The starting design was a nanobody (VHH) of 125 residues, modelled against a Roadblock/LAMTOR2 domain-containing protein from Desulfuromonadales.

Target sequence: MSAAKRFAQRITQVNGVASFVLTRSDGLVVVHNLADPDDLATTVTLAGANALAIRKTIGFSQFKYLFLPHRHGEHLLIFSLDKYFLGVQVRDDCDSAALIEEISGYLQSLLSQGRPD

Starting design: QVQLQESGGGTVQPGGSLKLSCSAAPERTFRIFLMGWFRQAPGQEREFVAGIISPEGYTYYADSVKGRFTISRDNAMNAVYLQMNSVKAEDTAVYYCAADHFVTSRDSAEGYDYWGQGTQVTVSS

Backbone model:
Amino acid sequence: MSAAKRFAQRITQVNGVASFVLTRSDGLVVVHNLADPDDLATTVTLAGANALAIRKTIGFSQFKYLFLPHRHGEHLLIFSLDKYFLGVQVRDDCDSAALIEEISGYLQSLLSQGRPD
Amino acid sequence: QVQLQESGGGTVQPGGSLKLSCSAAPERTFRIFLMGWFRQAPGQEREFVAGIISPEGYTYYADSVKGRFTISRDNAMNAVYLQMNSVKAEDTAVYYCAADHFVTSRDSAEGYDYWGQGTQVTVSS
């Protein structure tokens, strides 16, 4: 099993994850569990890149995640992971705070190891 | 572990039709999102034939079979089918069912971690 698939397996084991996409910062889709990832991947890449540019411009630290709640459906979380962005669609019937903490902890562990290539 | 079982292989005349089936034993923890068919003729490399991505059933085909073959899936049974119409001598090969929990490369063998044993299709006049 490739490193990208091991990452995907760990993300989808988090309670509340409906689907995900992992992109490089240039928009290339690395791994996903969607029928058609292109619209979500574009949204995740653009939103993530803009958040990084805004924080850099105003002198703030790196963003950890963006949370985009949906009134009538799955919420969108966007995480920054080195040269990648992770987009996660989250069920609205789960504890989003616990999910964010679990995903953030996992991503931090990968950065401490010098991965996720 | 995903276990794949092919069926439906056999001999068919040129211009005829044949339907291949593949069933997967589902993982209770992870769904199978990507299923496909590959084929290998003697002396040739294994090549992509057709694939389908759940849950919407998005399908895609190798150029050599587009318009002649149709892939379909029964999500309730975790089964995939390959309807082969207007078959040609060039379609003679061992056909393999393949599957994956995630999508990385949908039309190359490296994108699929799980494989069936293969079923022989022979197009003979």

Residues are numbered sequentially along each chain, not by an antibody scheme. CDR3 made most of the contacts. Its F102 lay between the target's helix (K5, A8, Q9) and strands (F20, V31), while V103 formed a backbone-to-backbone hydrogen bond with target H32. The same loop surrounded target K5 with salt bridges from D100 and D113, a backbone hydrogen bond from G111 and packing by T104. In CDR1, F30 met target Q9 and Q13, and F33 met target N33. In CDR2, I53 and E56 rested against target A35.

All structures and changes in binding were computed, and none was measured in the laboratory. Each mutant was made from, and compared with, the best design so far, called the reference.

## Mutant 1

S54T/V103I/G111P scored far below the starting design. It could not be placed reliably on the target, so only the original contacts offered clues. Proline restricts the backbone where glycine leaves it free, and may have disturbed the hydrogen bond from binder G111 to target K5. The mutations beside target A35 and H32 could also have contributed.

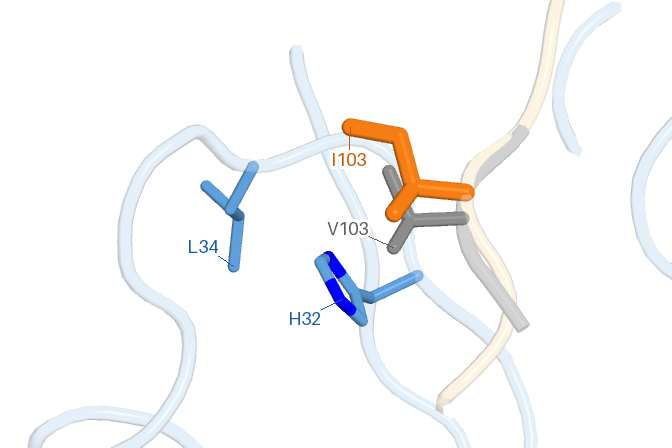
V103I beside target H32 and L34, with the old side chain in gray, the new one in orange and target residues in blue. The close-ups each come from a single predicted structure, whose polar contacts are dashed; the discussion ignores those that don't recur across predictions.

## Mutant 2

Y112I was a poorer predicted binder than the reference. Tyrosine and isoleucine at this CDR3 position both only grazed target K5, and binder F33 gained a contact with target L34. These contacts did not explain the decline.

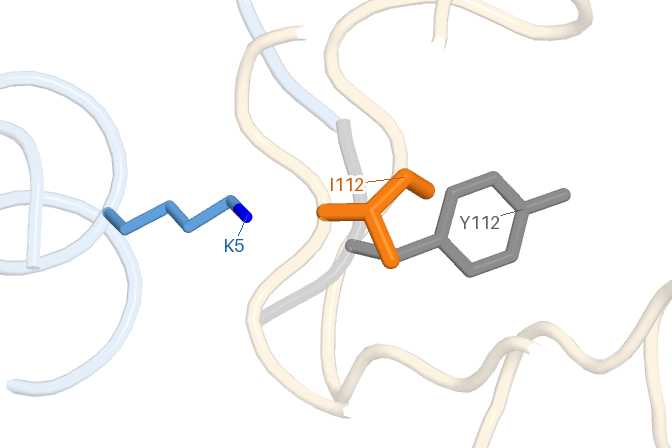
Y112I near target K5.

## Mutant 3

With F30L/S54G/D100K/Y112W, predicted binding was much weaker, and no dependable pose emerged. Binder D100 had formed a salt bridge with target K5, so a lysine there would bring like charges together. Repulsion was a plausible cause, though it could not be separated from the other mutations.

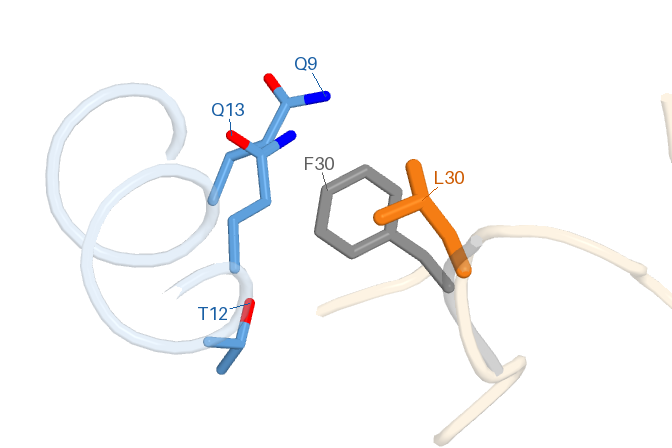
F30L beside target Q9, T12 and Q13.

## Mutant 4

F30W/F102Y/V103P/G111L ranked far worse, and its placement was uncertain. Tyrosine added a hydroxyl to the ring lodged between the target's helix and strands. Proline removed a backbone NH at the residue paired with target H32, and leucine replaced the flexible glycine next to target K5. Any of these, or the bulkier ring in CDR1, could have been responsible.

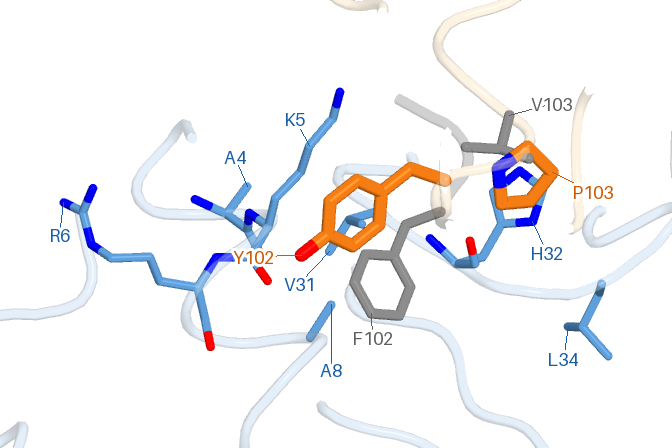
F102Y/V103P laid onto the reference pose, with target residues including K5, A8, V31 and H32.

## Mutant 5

F30L/S54L/Y58R/V103I scored about level with the reference and was not carried forward. Binder Y58 had only brushed target A35, whereas R58 formed a salt bridge with target D36. The smaller L30 kept its contact with target Q9 but lost Q13, L54 made no consistent contact, and I103 preserved the backbone bond to target H32. Gains and losses may have cancelled, or each may have been small.

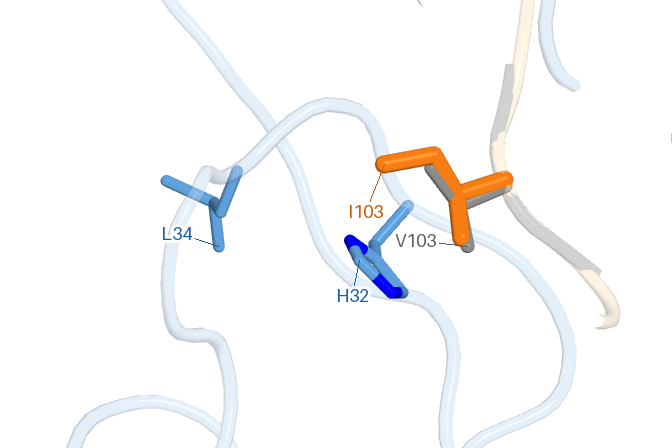
V103I next to target H32 and L34.

## Mutant 6

S54D/Y58W/D100I was predicted to bind much more weakly, and gave no trustworthy complex. Isoleucine could not replace the salt bridge from binder D100 to target K5, while D54 would put a negative charge near the loop bearing target D36. Both were plausible penalties, and the effect of the tryptophan was unresolved.

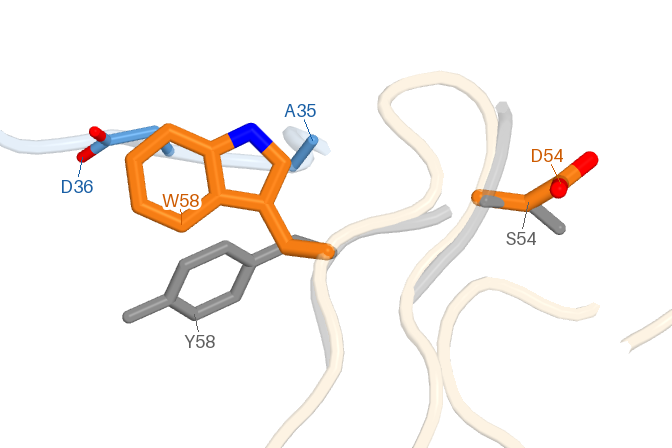
S54D/Y58W laid onto the reference pose, near target A35 and D36.

## Mutant 7

Y112R alone scored far below the reference, leaving the pose undefined. The tyrosine had made only marginal contact with target K5, but arginine may have been repelled by that lysine or competed for the binder's aspartates. Since uncharged isoleucine had also ranked worse, the aromatic ring may have helped to shape CDR3.

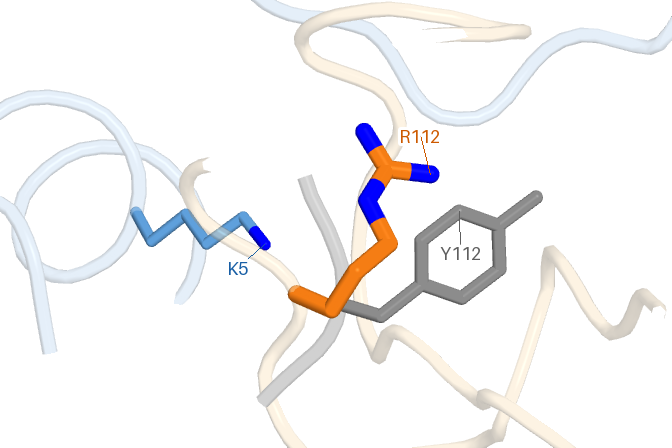
Y112R near target K5.

## Mutant 8

F30L/F33S/E56G/Y58R was predicted to bind more tightly and became the reference. Binder R58 again formed a salt bridge with target D36. The other mutations gave up contact: L30 no longer held the target helix, S33 only skimmed target N33, and G56 left target A35.

Adding an arginine and removing a glutamate made CDR2 more positive, which probably suited the target's acidic D36 and D38. Yet F30L and Y58R had brought no net gain in mutant 5, so the salt bridge alone could not be credited.

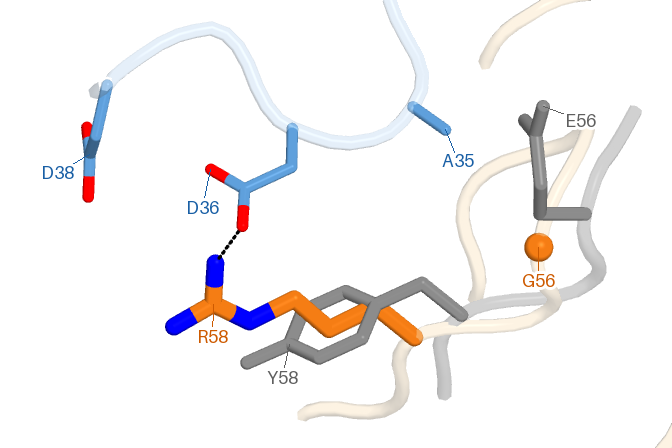
E56G/Y58R with target A35, D36 and D38.

## Mutant 9

P55R left predicted binding essentially unchanged and was not retained. The proline had lain at the edge of target A35, whereas arginine rested against it and hydrogen-bonded to the backbone of target N33. The cost of ordering and desolvating a long, charged side chain may have offset these contacts.

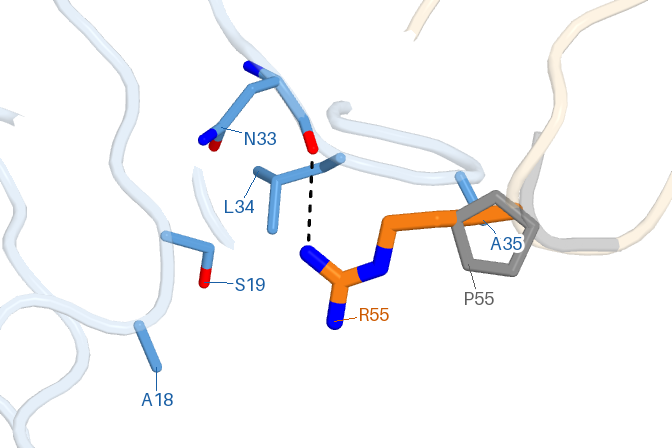
P55R with target A18, S19, N33, L34 and A35.

## Mutant 10

I53V/G56T/F102Y was a far poorer predicted binder. The shorter V53 lost hold of target A35, which T56 scarcely reached. Binder Y102 stayed against target A8 and F20, met N33 and hydrogen-bonded to T12, but lost the phenylalanine's contacts with K5 and Q9. The hydroxyl may have shifted the ring, trading packing for a polar bond, although the loss at position 53 could also have mattered.

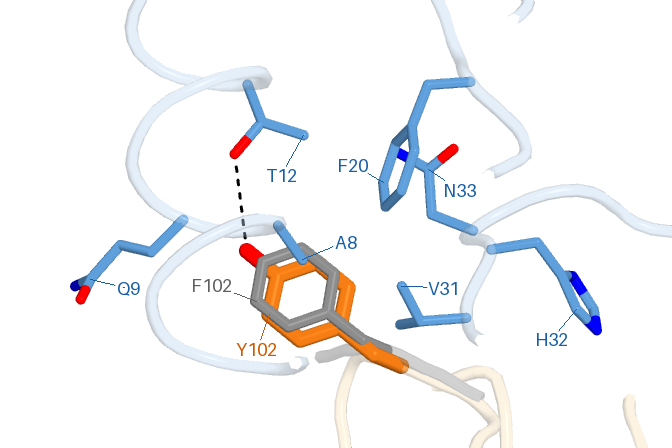
F102Y among target residues including A8, Q9, T12, F20 and N33.

## Mutant 11

R106P scored above the reference and replaced it. Neither residue made a lasting contact with the target, so the contacts did not explain the gain. Proline may have stiffened CDR3 in a shape suited to the site, or removing the positive charge may have helped a loop that received target K5.

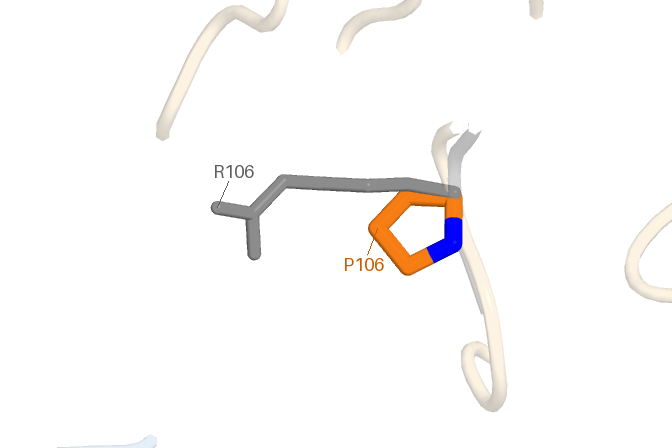
R106P, with no target residue close enough to be drawn.

## Mutant 12

I53T/S54D/F102L/G111S ranked far worse than the new reference. Binder T53 and D54 both remained against target A35, T53 adding a hydrogen bond to its backbone, and S111 kept the backbone bond to target K5. However, L102 did not reach target Q9 or V31, and binder D100 and D113 lost their close packing with K5. The losses pointed to a looser fit of CDR3, without isolating one mutation.

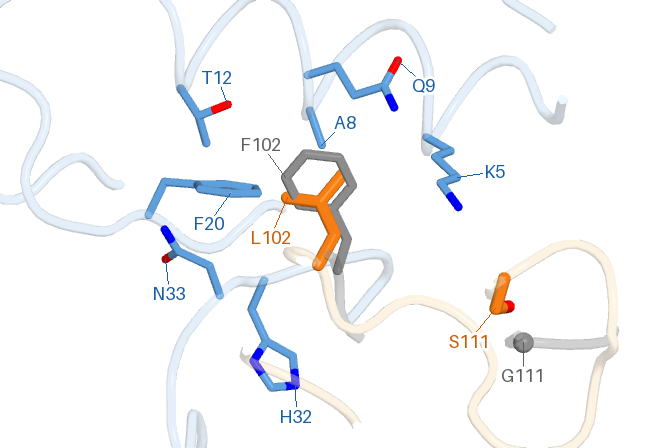
F102L/G111S with target residues including K5, A8, Q9 and F20.

## Mutant 13

Predicted binding was much weaker for S33Y/V103I/D113N. Binder Y33 lay against target N33, as serine did in this reference, and I103 kept the bond to target H32. Neutral N113, however, lost the salt bridge and only grazed target M1 and K5. Binder R31 also lost a hydrogen bond to the backbone of target N33. The missing charge was the likeliest cause, though it was not tested alone.

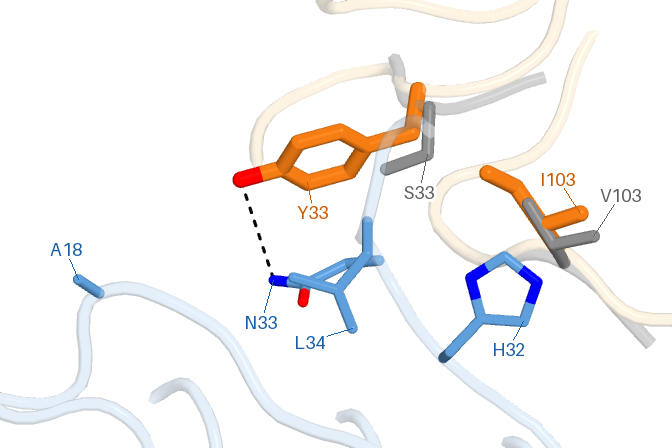
S33Y/V103I with target A18, H32, N33 and L34.

## Mutant 14

F102L by itself scored far below the reference, and no reliable pose was found. Phenylalanine had spanned target K5, A8, Q9, F20 and V31. Leucine is also hydrophobic but is smaller and branched, which suggested that this site depended on the reach and flat face of the ring.

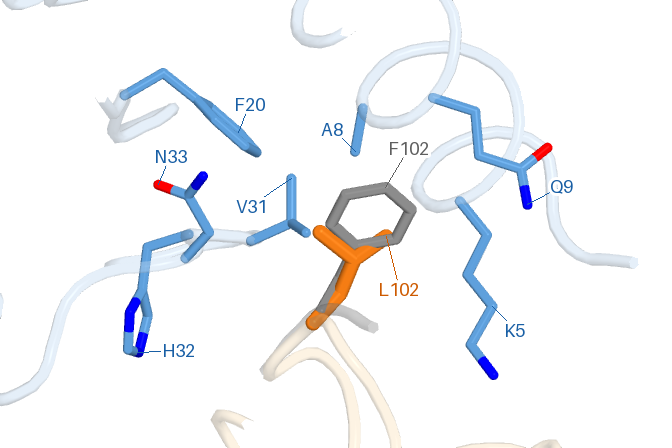
F102L among target residues including K5, A8, Q9, F20 and V31.

## Mutant 15

S54L/P55R/S105R was a better predicted binder and became the reference. Contact with target A35 passed from binder position 54 to R55, while position 105 made no regular contact before or after. Binder R31 lost its bond to the backbone of target N33, so that bond appeared dispensable. The contacts gave no clear reason for the gain. P55R alone had been neutral in an earlier reference, suggesting a role for the accompanying mutations or the changed background.

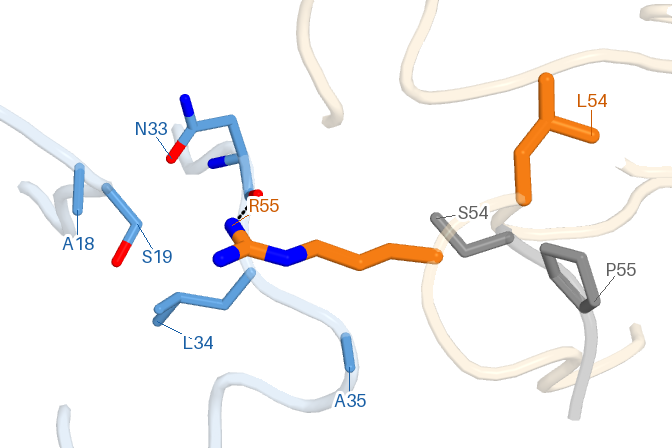
S54L/P55R, with the previous binder laid onto the new pose, near target A18, S19, N33, L34 and A35.

## Mutant 16

I53A/D100E/F102W/V103T was predicted to bind far more weakly and could not be positioned with confidence. Alanine shortened the side chain facing target A35, and threonine added polarity beside target H32. Glutamate kept the charge for target K5 and tryptophan kept an aromatic ring, but both were larger than the residues they replaced. A poorer fit was plausible, although no single mutation could be blamed.

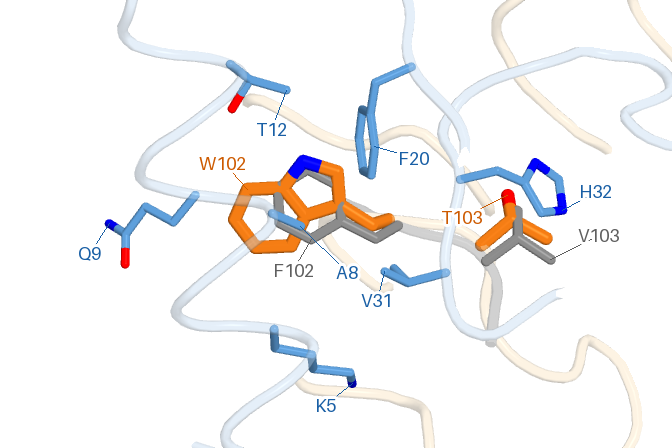
F102W/V103T with target residues including K5, A8, F20, V31 and H32.

## The final design

Mutant 15 was the best design overall and ranked far better than the start, with a confidently predicted interface. It carried F30L/F33S/S54L/P55R/E56G/Y58R/S105R/R106P.

Final sequence: QVQLQESGGGTVQPGGSLKLSCSAAPERTLRISLMGWFRQAPGQEREFVAGIILRGGRTYYADSVKGRFTISRDNAMNAVYLQMNSVKAEDTAVYYCAADHFVTRPDSAEGYDYWGQGTQVTVSS

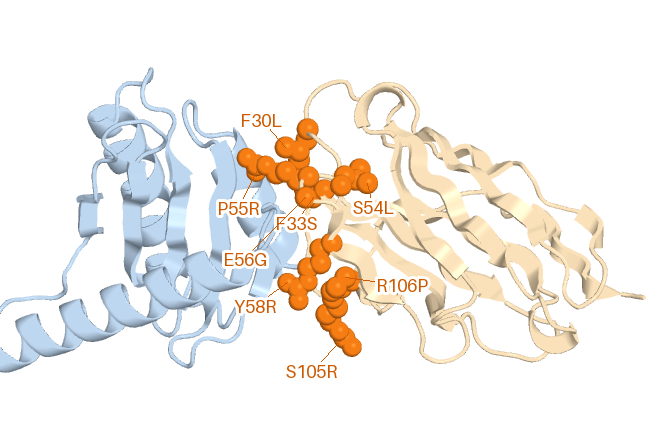
The final complex, with the target in pale blue, the binder in pale orange and side chains that differ from the start as orange spheres.

The predictions favored keeping the CDR3 core intact. This meant phenylalanine at binder position 102 between the target's helix and strands, and a residue such as valine at 103 whose backbone could pair with target H32. Around target K5, they favored aspartates at 100 and 113, supported by T104 and G111, with tyrosine retained at 112. Single mutations backed the choices at 102 and 112, as well as proline at 106, away from the interface. The other preferences were inferred from contacts and combined mutations.

There was more freedom at the edges. The better-ranked designs had smaller side chains at binder positions 30 and 33 and a more positive CDR2. In the final design, I53 and R55 lay against target A35, and R58 paired with target D36 and D38. The predictions argued against resizing F102 or adding a hydroxyl to it, removing negative charge or adding positive charge beside target K5, and placing proline at binder positions 103 or 111, where the backbone itself bonded to the target.